The target was a bacterial glyoxalase, possibly a single domain of the full protein. Its site combined a stretch of loop with neighboring strands and a small piece of helix, and the binder was an antibody Fv.

Target sequence: MNQTSLKVVEIKTFLPAKNFEISKQFYEEIGFTKRSDSDGVAYFCVDNSSFLLQDFYNQELAENLMMHLLVEDVRAWYKNLKSKNIEEKFQVKLTEPEERPWRMIDFVLIDPSGVLWRIGQNI

Starting Fv: VH: QVQLVQSGAEVKKPGASVKVSCKASGYTFTDDVMHWVRQAPGQGLEWMGYIDPEDGKAKYNEKFKGKATMTSDTSASTAYMELSSLRSDDTAVYYCARTLNGGYHQVYWGQGTTVTVSS VL: DIVMTQSPSTLSASVGDRVTITCKASQSVFRDLAWYQQKPGKAPKLLISDANFLQSGVPSRFSGSGSGTEFTLTISSLQPDDFATYFCQQYFKSPLTFGQGTKLEIK

Predicted complex (target, then binder):
Amino acid sequence: MNQTSLKVVEIKTFLPAKNFEISKQFYEEIGFTKRSDSDGVAYFCVDNSSFLLQDFYNQELAENLMMHLLVEDVRAWYKNLKSKNIEEKFQVKLTEPEERPWRMIDFVLIDPSGVLWRIGQNI
Amino acid sequence: QVQLVQSGAEVKKPGASVKVSCKASGYTFTDDVMHWVRQAPGQGLEWMGYIDPEDGKAKYNEKFKGKATMTSDTSASTAYMELSSLRSDDTAVYYCARTLNGGYHQVYWGQGTTVTVSS
Amino acid sequence: DIVMTQSPSTLSASVGDRVTITCKASQSVFRDLAWYQQKPGKAPKLLISDANFLQSGVPSRFSGSGSGTEFTLTISSLQPDDFATYFCQQYFKSPLTFGQGTKLEIK
Repeated sequence: MNQTSLKVVEIKTFLPAKNFEISKQFYEEIGFTKRSDSDGVAYFCVDNSSFLLQDFYNQELAENLMMHLLVEDVRAWYKNLKSKNIEEKFQVKLTEPEERPWRMIDFVLIDPSGVLWRIGQNI
Repeated sequence: QVQLVQSGAEVKKPGASVKVSCKASGYTFTDDVMHWVRQAPGQGLEWMGYIDPEDGKAKYNEKFKGKATMTSDTSASTAYMELSSLRSDDTAVYYCARTLNGGYHQVYWGQGTTVTVSS
Repeated sequence: DIVMTQSPSTLSASVGDRVTITCKASQSVFRDLAWYQQKPGKAPKLLISDANFLQSGVPSRFSGSGSGTEFTLTISSLQPDDFATYFCQQYFKSPLTFGQGTKLEIK
């Protein structure tokens, strides 16, 4: 008797976009690949990680949503983002990497809609 | 039932040294860093730094470099802070604390150790 | 160093009052802000983390708000147990820094 499969393929977060076109450009610029874009939802991926960008905006949702991206080399990520002039291009905030007392180096990147990303590396 | 139990009060003369201990129980000692915070009488709180018992490395607030030395003994689940060349303005309560970084982590404090420096 | 400035330094209030304490950071700490309560002779007690996340066992009359450089701790209906000193603390950047404290006294 075959067992019902409960294997998970993927889990994805819906992210709001104040300006859907600007947010799509932003995520492509910072290194995500857009895999689909239909009916007000764009599917973005990098390596084994993904999310859905939704053409929907609520300020309280956007400003309270936090995404954590764990990477192998946080300083390389920071350097790459700085070299692309992300802050000026998209009018967003990018901080310098900082060593945390919970054995992580991370930095903050605010997306164009106010969504907070902590991009970090375990140490 | 995490507990941090600190050594008892100390009275010292200027120029002496003192070593405060903080014994941890109820968790795996090497899982988290141990912070030290001081509070002068009637004053606010001042972060001094932390010791990471996993690798034995400390990170200090620049203000306390050369004054404080933070160490740990993993076999005794105990963190230590030594203050050297004591002055009267080192009079304070010294706390150890597990996790001063918010988020979803619980914060646990020792009961405090009063160090009094008087001529 | 990120300077955390609380106001007021002392606050007198009566049981049942709504009170607000403000904490300003000299630069953005985003949401990496905690509120502590301290009673005489005791270690500080964490009330709120991440600017607005109420810790388990803390009464719901306590709330936090704000982000970036300005934060508020609110007690909606003051109780006798709430007379204490309150500190904000940022954990965004080393060195970790505390506000100077707000002493909440009975009127």

All structures and outcomes here were computed from models of the interface, and none was measured. Numbering runs sequentially along each chain rather than following an antibody scheme.

In the starting model, the heavy chain gathered around Pro101, Trp102 and Arg103 of the target loop. The light chain met the same loop at Glu98 and Arg100, covered the strands around Val108 and Arg118, and reached the helix at Asn64.

The first candidate combined heavy-chain Thr30 to Val with light-chain Tyr91 to Asn, and was predicted to be strongly deleterious. Thr30, in CDR-H1, had made a backbone hydrogen bond to target Arg103, while Tyr91, in CDR-L3, had only brushed target Arg100 and Trp102. The variant could not be placed reliably on the target. Valine retains the backbone needed for that bond, so the contacts offered no clear explanation.

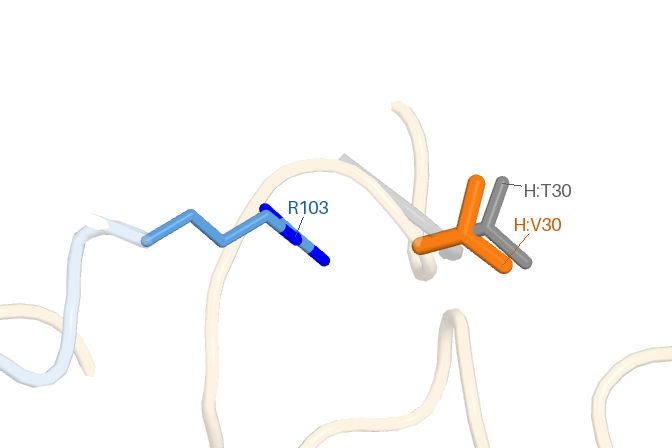
Heavy-chain Thr30 to Val beside target Arg103, with the old side chain in gray, the new one in orange and the target in blue. These views use one predicted model apiece and draw its polar contacts as dashes; the description keeps to bonds found in a majority of the models.

With heavy-chain Asp31 to Trp and light-chain Phe30 to Leu, predicted affinity was much lower. Asp31 had bonded to target Arg103 through its backbone, and Phe30, in CDR-L1, had lain across target Lys93, Thr95, Val108, Ile110 and Leu116. No dependable binding geometry emerged. Leucine may have covered that largely nonpolar patch less well, or the bulky tryptophan may have disturbed CDR-H1.

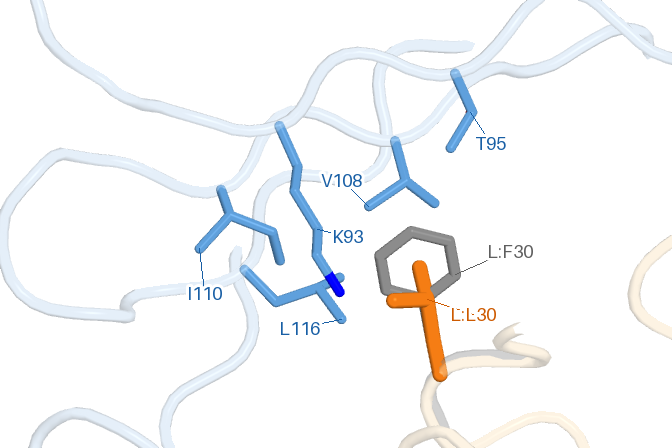
Light-chain Phe30 to Leu, with target Lys93, Thr95, Val108, Ile110 and Leu116.

Heavy-chain Val33 to Ala and heavy-chain Gln106 to Met were together computed to be highly unfavorable. Val33, in CDR-H1, had rested against target Pro101, whereas Gln106, in CDR-H3, had no consistent target partner. The complex became uncertain, plausibly because alanine offered too little surface to the proline ring, although an indirect effect of methionine remained possible.

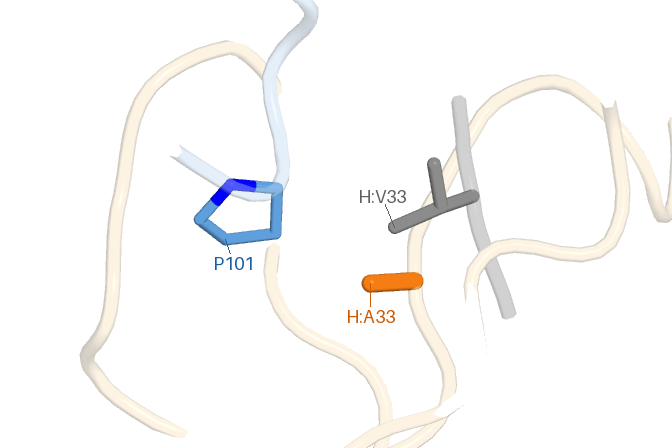
Heavy-chain Val33 to Ala next to target Pro101.

A candidate carrying heavy-chain Asp32 to Ser and light-chain Phe30 to Arg was far inferior by the score. Asp32, in CDR-H1, had merely grazed target Arg103. Replacing the phenylalanine would bring a charge to the target's hydrophobic strand patch, which seemed the likelier cost, but there was no trustworthy model to confirm it.

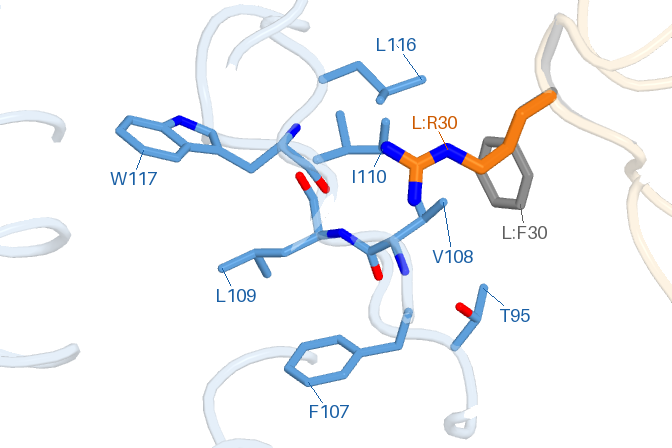
Light-chain Phe30 to Arg, overlaid on the parent's pose, with target Thr95, Val108, Ile110 and Leu116.

Pairing heavy-chain Pro53 to Asn with light-chain Lys93 to His was predicted to be beneficial. In CDR-H2, the proline's marginal contact with target Arg103 disappeared. In CDR-L3, the lysine had only skimmed target Glu98 and Arg100, whereas histidine lay against Glu98 and hydrogen-bonded to it. Light-chain Phe92 also gained contact with target Val108. The compact imidazole probably presented its donor more steadily than a flexible lysine, though neither swap was tested alone. Both entered the parent sequence.

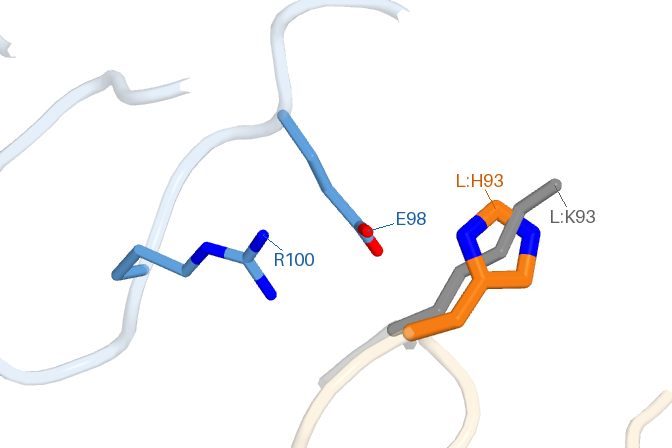
Light-chain Lys93 to His, with target Glu98 and Arg100.

Against this parent, heavy-chain Asp55 to Ser with light-chain Arg31 to Met lowered predicted affinity. Neither residue at position 55, in CDR-H2, engaged the target consistently. Arg31, in CDR-L1, had bonded to the backbone of target Glu63 and leaned on Asn64, and methionine kept neither contact. Its side chain cannot donate a hydrogen bond, which may have loosened the hold on the helix.

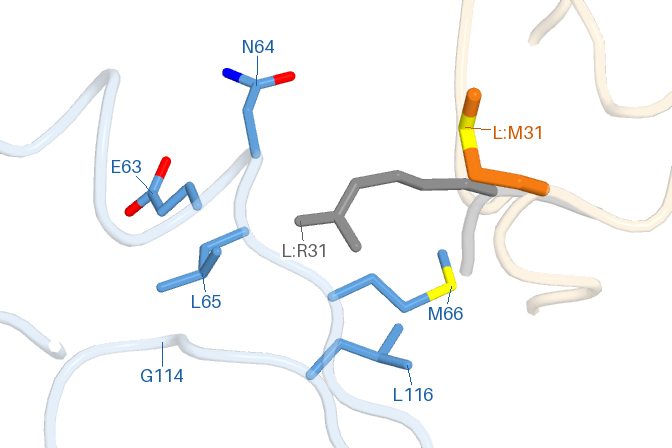
Light-chain Arg31 to Met near target Glu63, Asn64 and Met66.

Swapping heavy-chain Asp32 to Tyr and heavy-chain Tyr104 to Met was computed to be very unfavorable. Asp32 had been at the fringe of target Arg103, while Tyr104, in CDR-H3, had packed against target Trp102. The Fv no longer found a convincing placement. Loss of the aromatic pairing was one possible cause, and crowding from the new tyrosine was another.

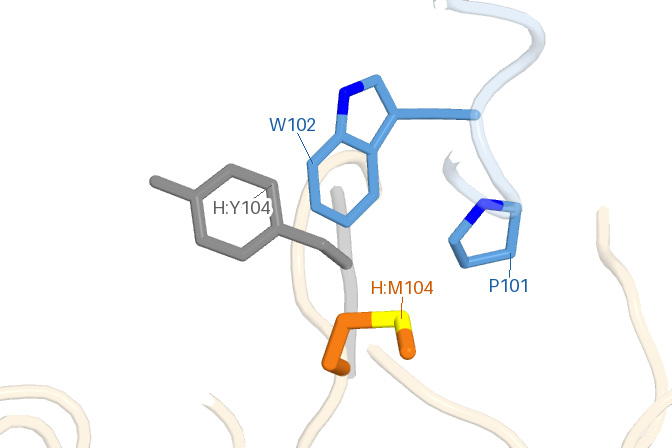
Heavy-chain Tyr104 to Met, with target Pro101 and Trp102.

Light-chain Asp32 to Tyr together with light-chain Phe92 to Leu was predicted to be severely deleterious. Asp32, in CDR-L1, had formed a salt bridge with target Arg118. Tyrosine instead touched target Arg100, Trp102, Val108 and Arg118 and hydrogen-bonded to Asp106. Leucine kept the CDR-L3 backbone bond to target Arg100 but lost the packing on Thr95 and Val108. Elsewhere, light-chain Asp50 took up a salt bridge with Arg118, and light-chain Phe30 reached target Lys93. The added contacts apparently could not replace the original charge pair, the aromatic packing, or both.

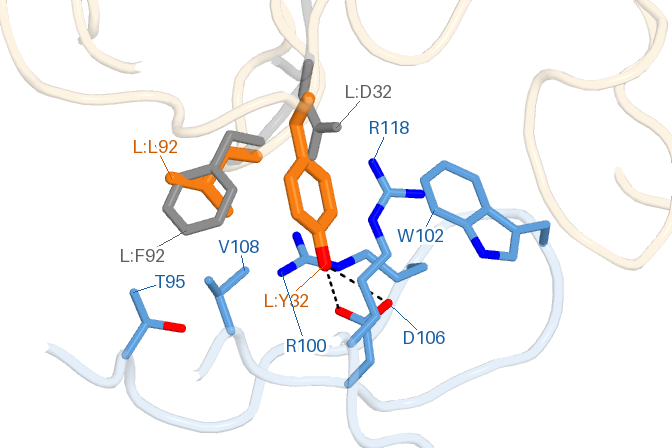
Light-chain Asp32 to Tyr and Phe92 to Leu among target Thr95, Arg100, Trp102, Asp106, Val108 and Arg118.

The candidate with heavy-chain Gly103 to Val and light-chain His93 to Ser was inferior by the score. Valine lost the glycine's faint CDR-H3 contact with target Trp102. Serine still hydrogen-bonded to target Glu98 but no longer packed against it. This suggested that the histidine ring contributed more than a donor, although a branched valine might also have strained CDR-H3.

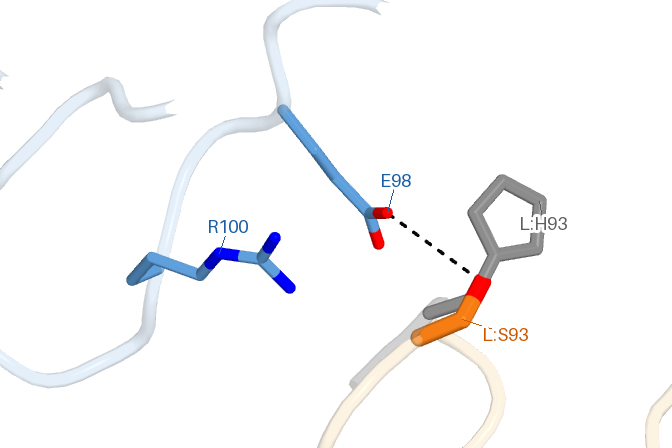
Light-chain His93 to Ser beside target Glu98 and Arg100.

For heavy-chain Val33 to Ala with light-chain His93 to Lys, predicted affinity was far lower. The replaced side chains had engaged target Pro101 and Glu98, respectively, and the variant's orientation on the target was unresolved. Both candidates containing Ala33 had now fared very poorly, which cast suspicion on it, but each carried a second swap.

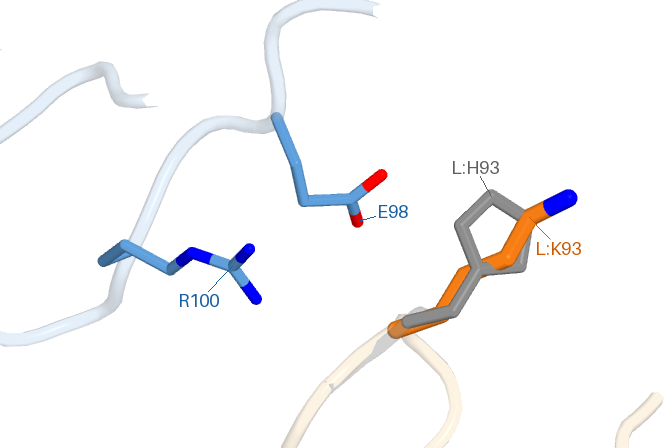
Light-chain His93 to Lys, with target Glu98 and Arg100.

Heavy-chain Tyr50 to Asp and heavy-chain Tyr104 to Asp were jointly computed to be strongly unfavorable. Tyr50, in CDR-H2, had sat against target Pro101, and Tyr104 against target Trp102. No reliable complex was obtained. Short carboxylates are costly to bury and were presumably poor substitutes beside those rings.

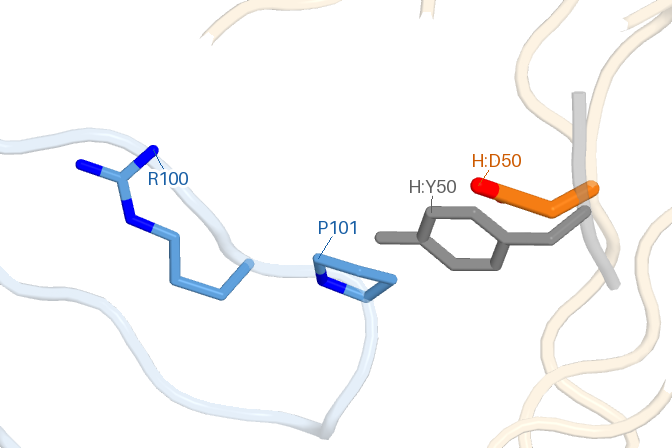
Heavy-chain Tyr50 to Asp near target Arg100 and Pro101.

Changing light-chain Arg31 to Asn and light-chain Asp32 to Thr was predicted to be deleterious. Asparagine touched target Met66 in place of Glu63 and Asn64, while threonine made a hydrogen bond to target Arg118 in place of the salt bridge. Light-chain Phe30 gained contact with target Lys93. The neutral residues thus stayed engaged, but probably lacked the arginine's reach and the aspartate's electrostatic attraction.

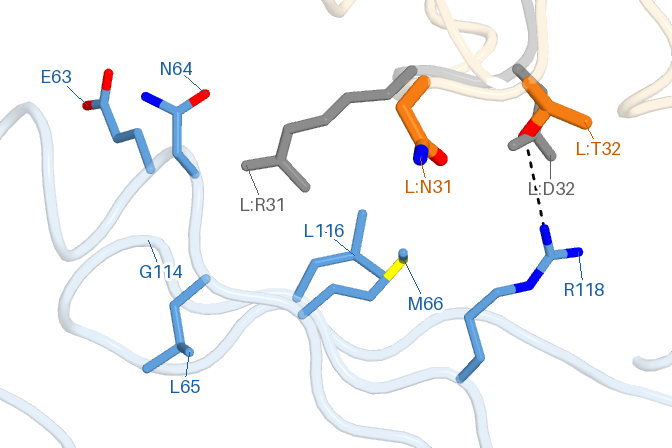
Light-chain Arg31 to Asn and Asp32 to Thr, with target Glu63, Asn64, Met66 and Arg118.

A candidate combining heavy-chain Val33 to Tyr and heavy-chain Gly103 to Trp was superior by the score. Where valine had met only target Pro101, tyrosine also lay against Trp102 and Arg103 and hydrogen-bonded to Glu99. Heavy-chain His35 gained a bond to the Pro101 backbone, heavy-chain Tyr50 bonded to Glu99, and light-chain Leu96 closed against Pro101. The new tryptophan had no persistent target contact, so the tyrosine's ring and hydroxyl were the likelier source of the gain. Both swaps passed into the parent sequence.

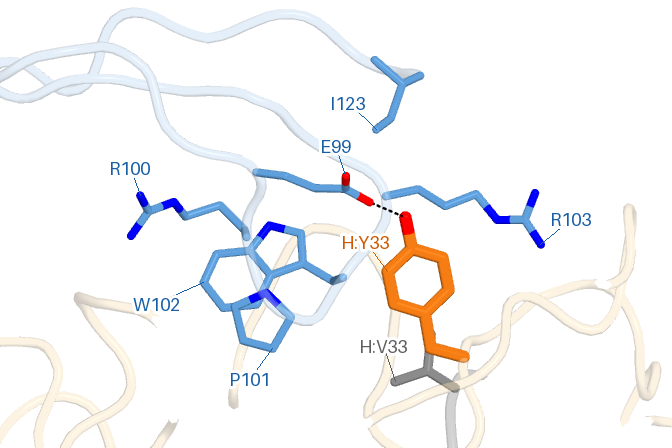
Heavy-chain Val33 to Tyr among target Glu99, Pro101, Trp102 and Arg103.

With heavy-chain Thr99 to Ile and heavy-chain Trp103 to Gly, predicted affinity was higher than the new parent's. Thr99, in CDR-H3, had scarcely reached target Pro101, while the larger, nonpolar isoleucine packed against it. Neither residue at heavy-chain position 103 held a steady contact. Heavy-chain Glu54 lost its packing on target Arg103 but kept its salt bridge. Better enclosure of the proline was a reasonable explanation, though restoring glycine may also have eased the loop. Both swaps were kept.

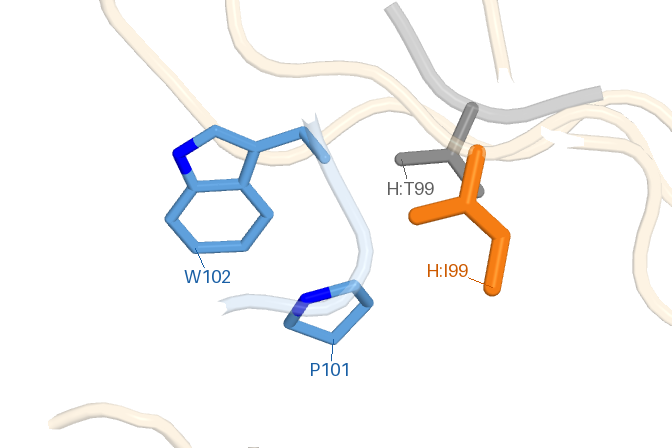
Heavy-chain Thr99 to Ile, with target Pro101 and Trp102.

That candidate was the best overall and far superior to the start by the score, with an interface modelled at moderate confidence. Its net swaps were heavy-chain Val33 to Tyr, Pro53 to Asn and Thr99 to Ile, and light-chain Lys93 to His.

Final Fv: VH: QVQLVQSGAEVKKPGASVKVSCKASGYTFTDDYMHWVRQAPGQGLEWMGYIDNEDGKAKYNEKFKGKATMTSDTSASTAYMELSSLRSDDTAVYYCARILNGGYHQVYWGQGTTVTVSS VL: DIVMTQSPSTLSASVGDRVTITCKASQSVFRDLAWYQQKPGKAPKLLISDANFLQSGVPSRFSGSGSGTEFTLTISSLQPDDFATYFCQQYFHSPLTFGQGTKLEIK

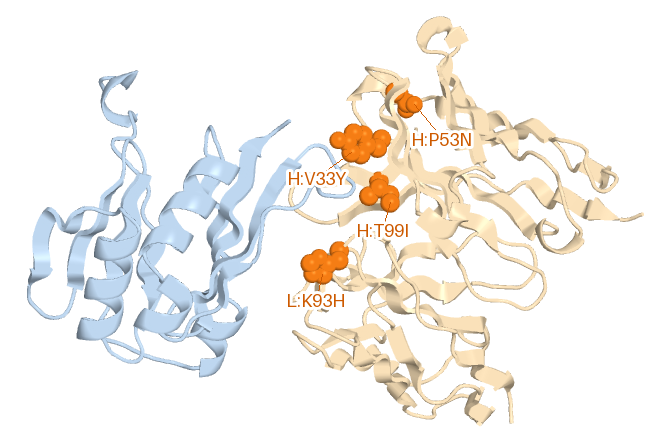
The whole final complex, with the target in pale blue, the Fv in pale orange and side chains differing from the start as orange spheres.

The predictions favored a binder that enclosed target Pro101 and Trp102 with aromatic and aliphatic side chains, notably heavy-chain Tyr33, His35 and Ile99 and light-chain Tyr91 and Leu96. The surrounding target charges had complementary partners: heavy-chain Asp52 and Glu54 for Arg103, light-chain Asp32 for Arg100 and Arg118, heavy-chain Tyr33 and Tyr50 as donors for Glu99, and light-chain His93 for Glu98. Over the strands, the preferred designs kept phenylalanine at light-chain positions 30 and 92, with the long light-chain Arg31 reaching the helix backbone. Because swaps came in pairs, each preference remained an inference. Within that limit, the predictions argued against shrinking heavy-chain position 33, removing the rings at heavy-chain 50 and 104 or light-chain 30 and 91 to 93, and trading the charged light-chain residues 31 and 32 for neutral ones, even when the replacement touched more of the target.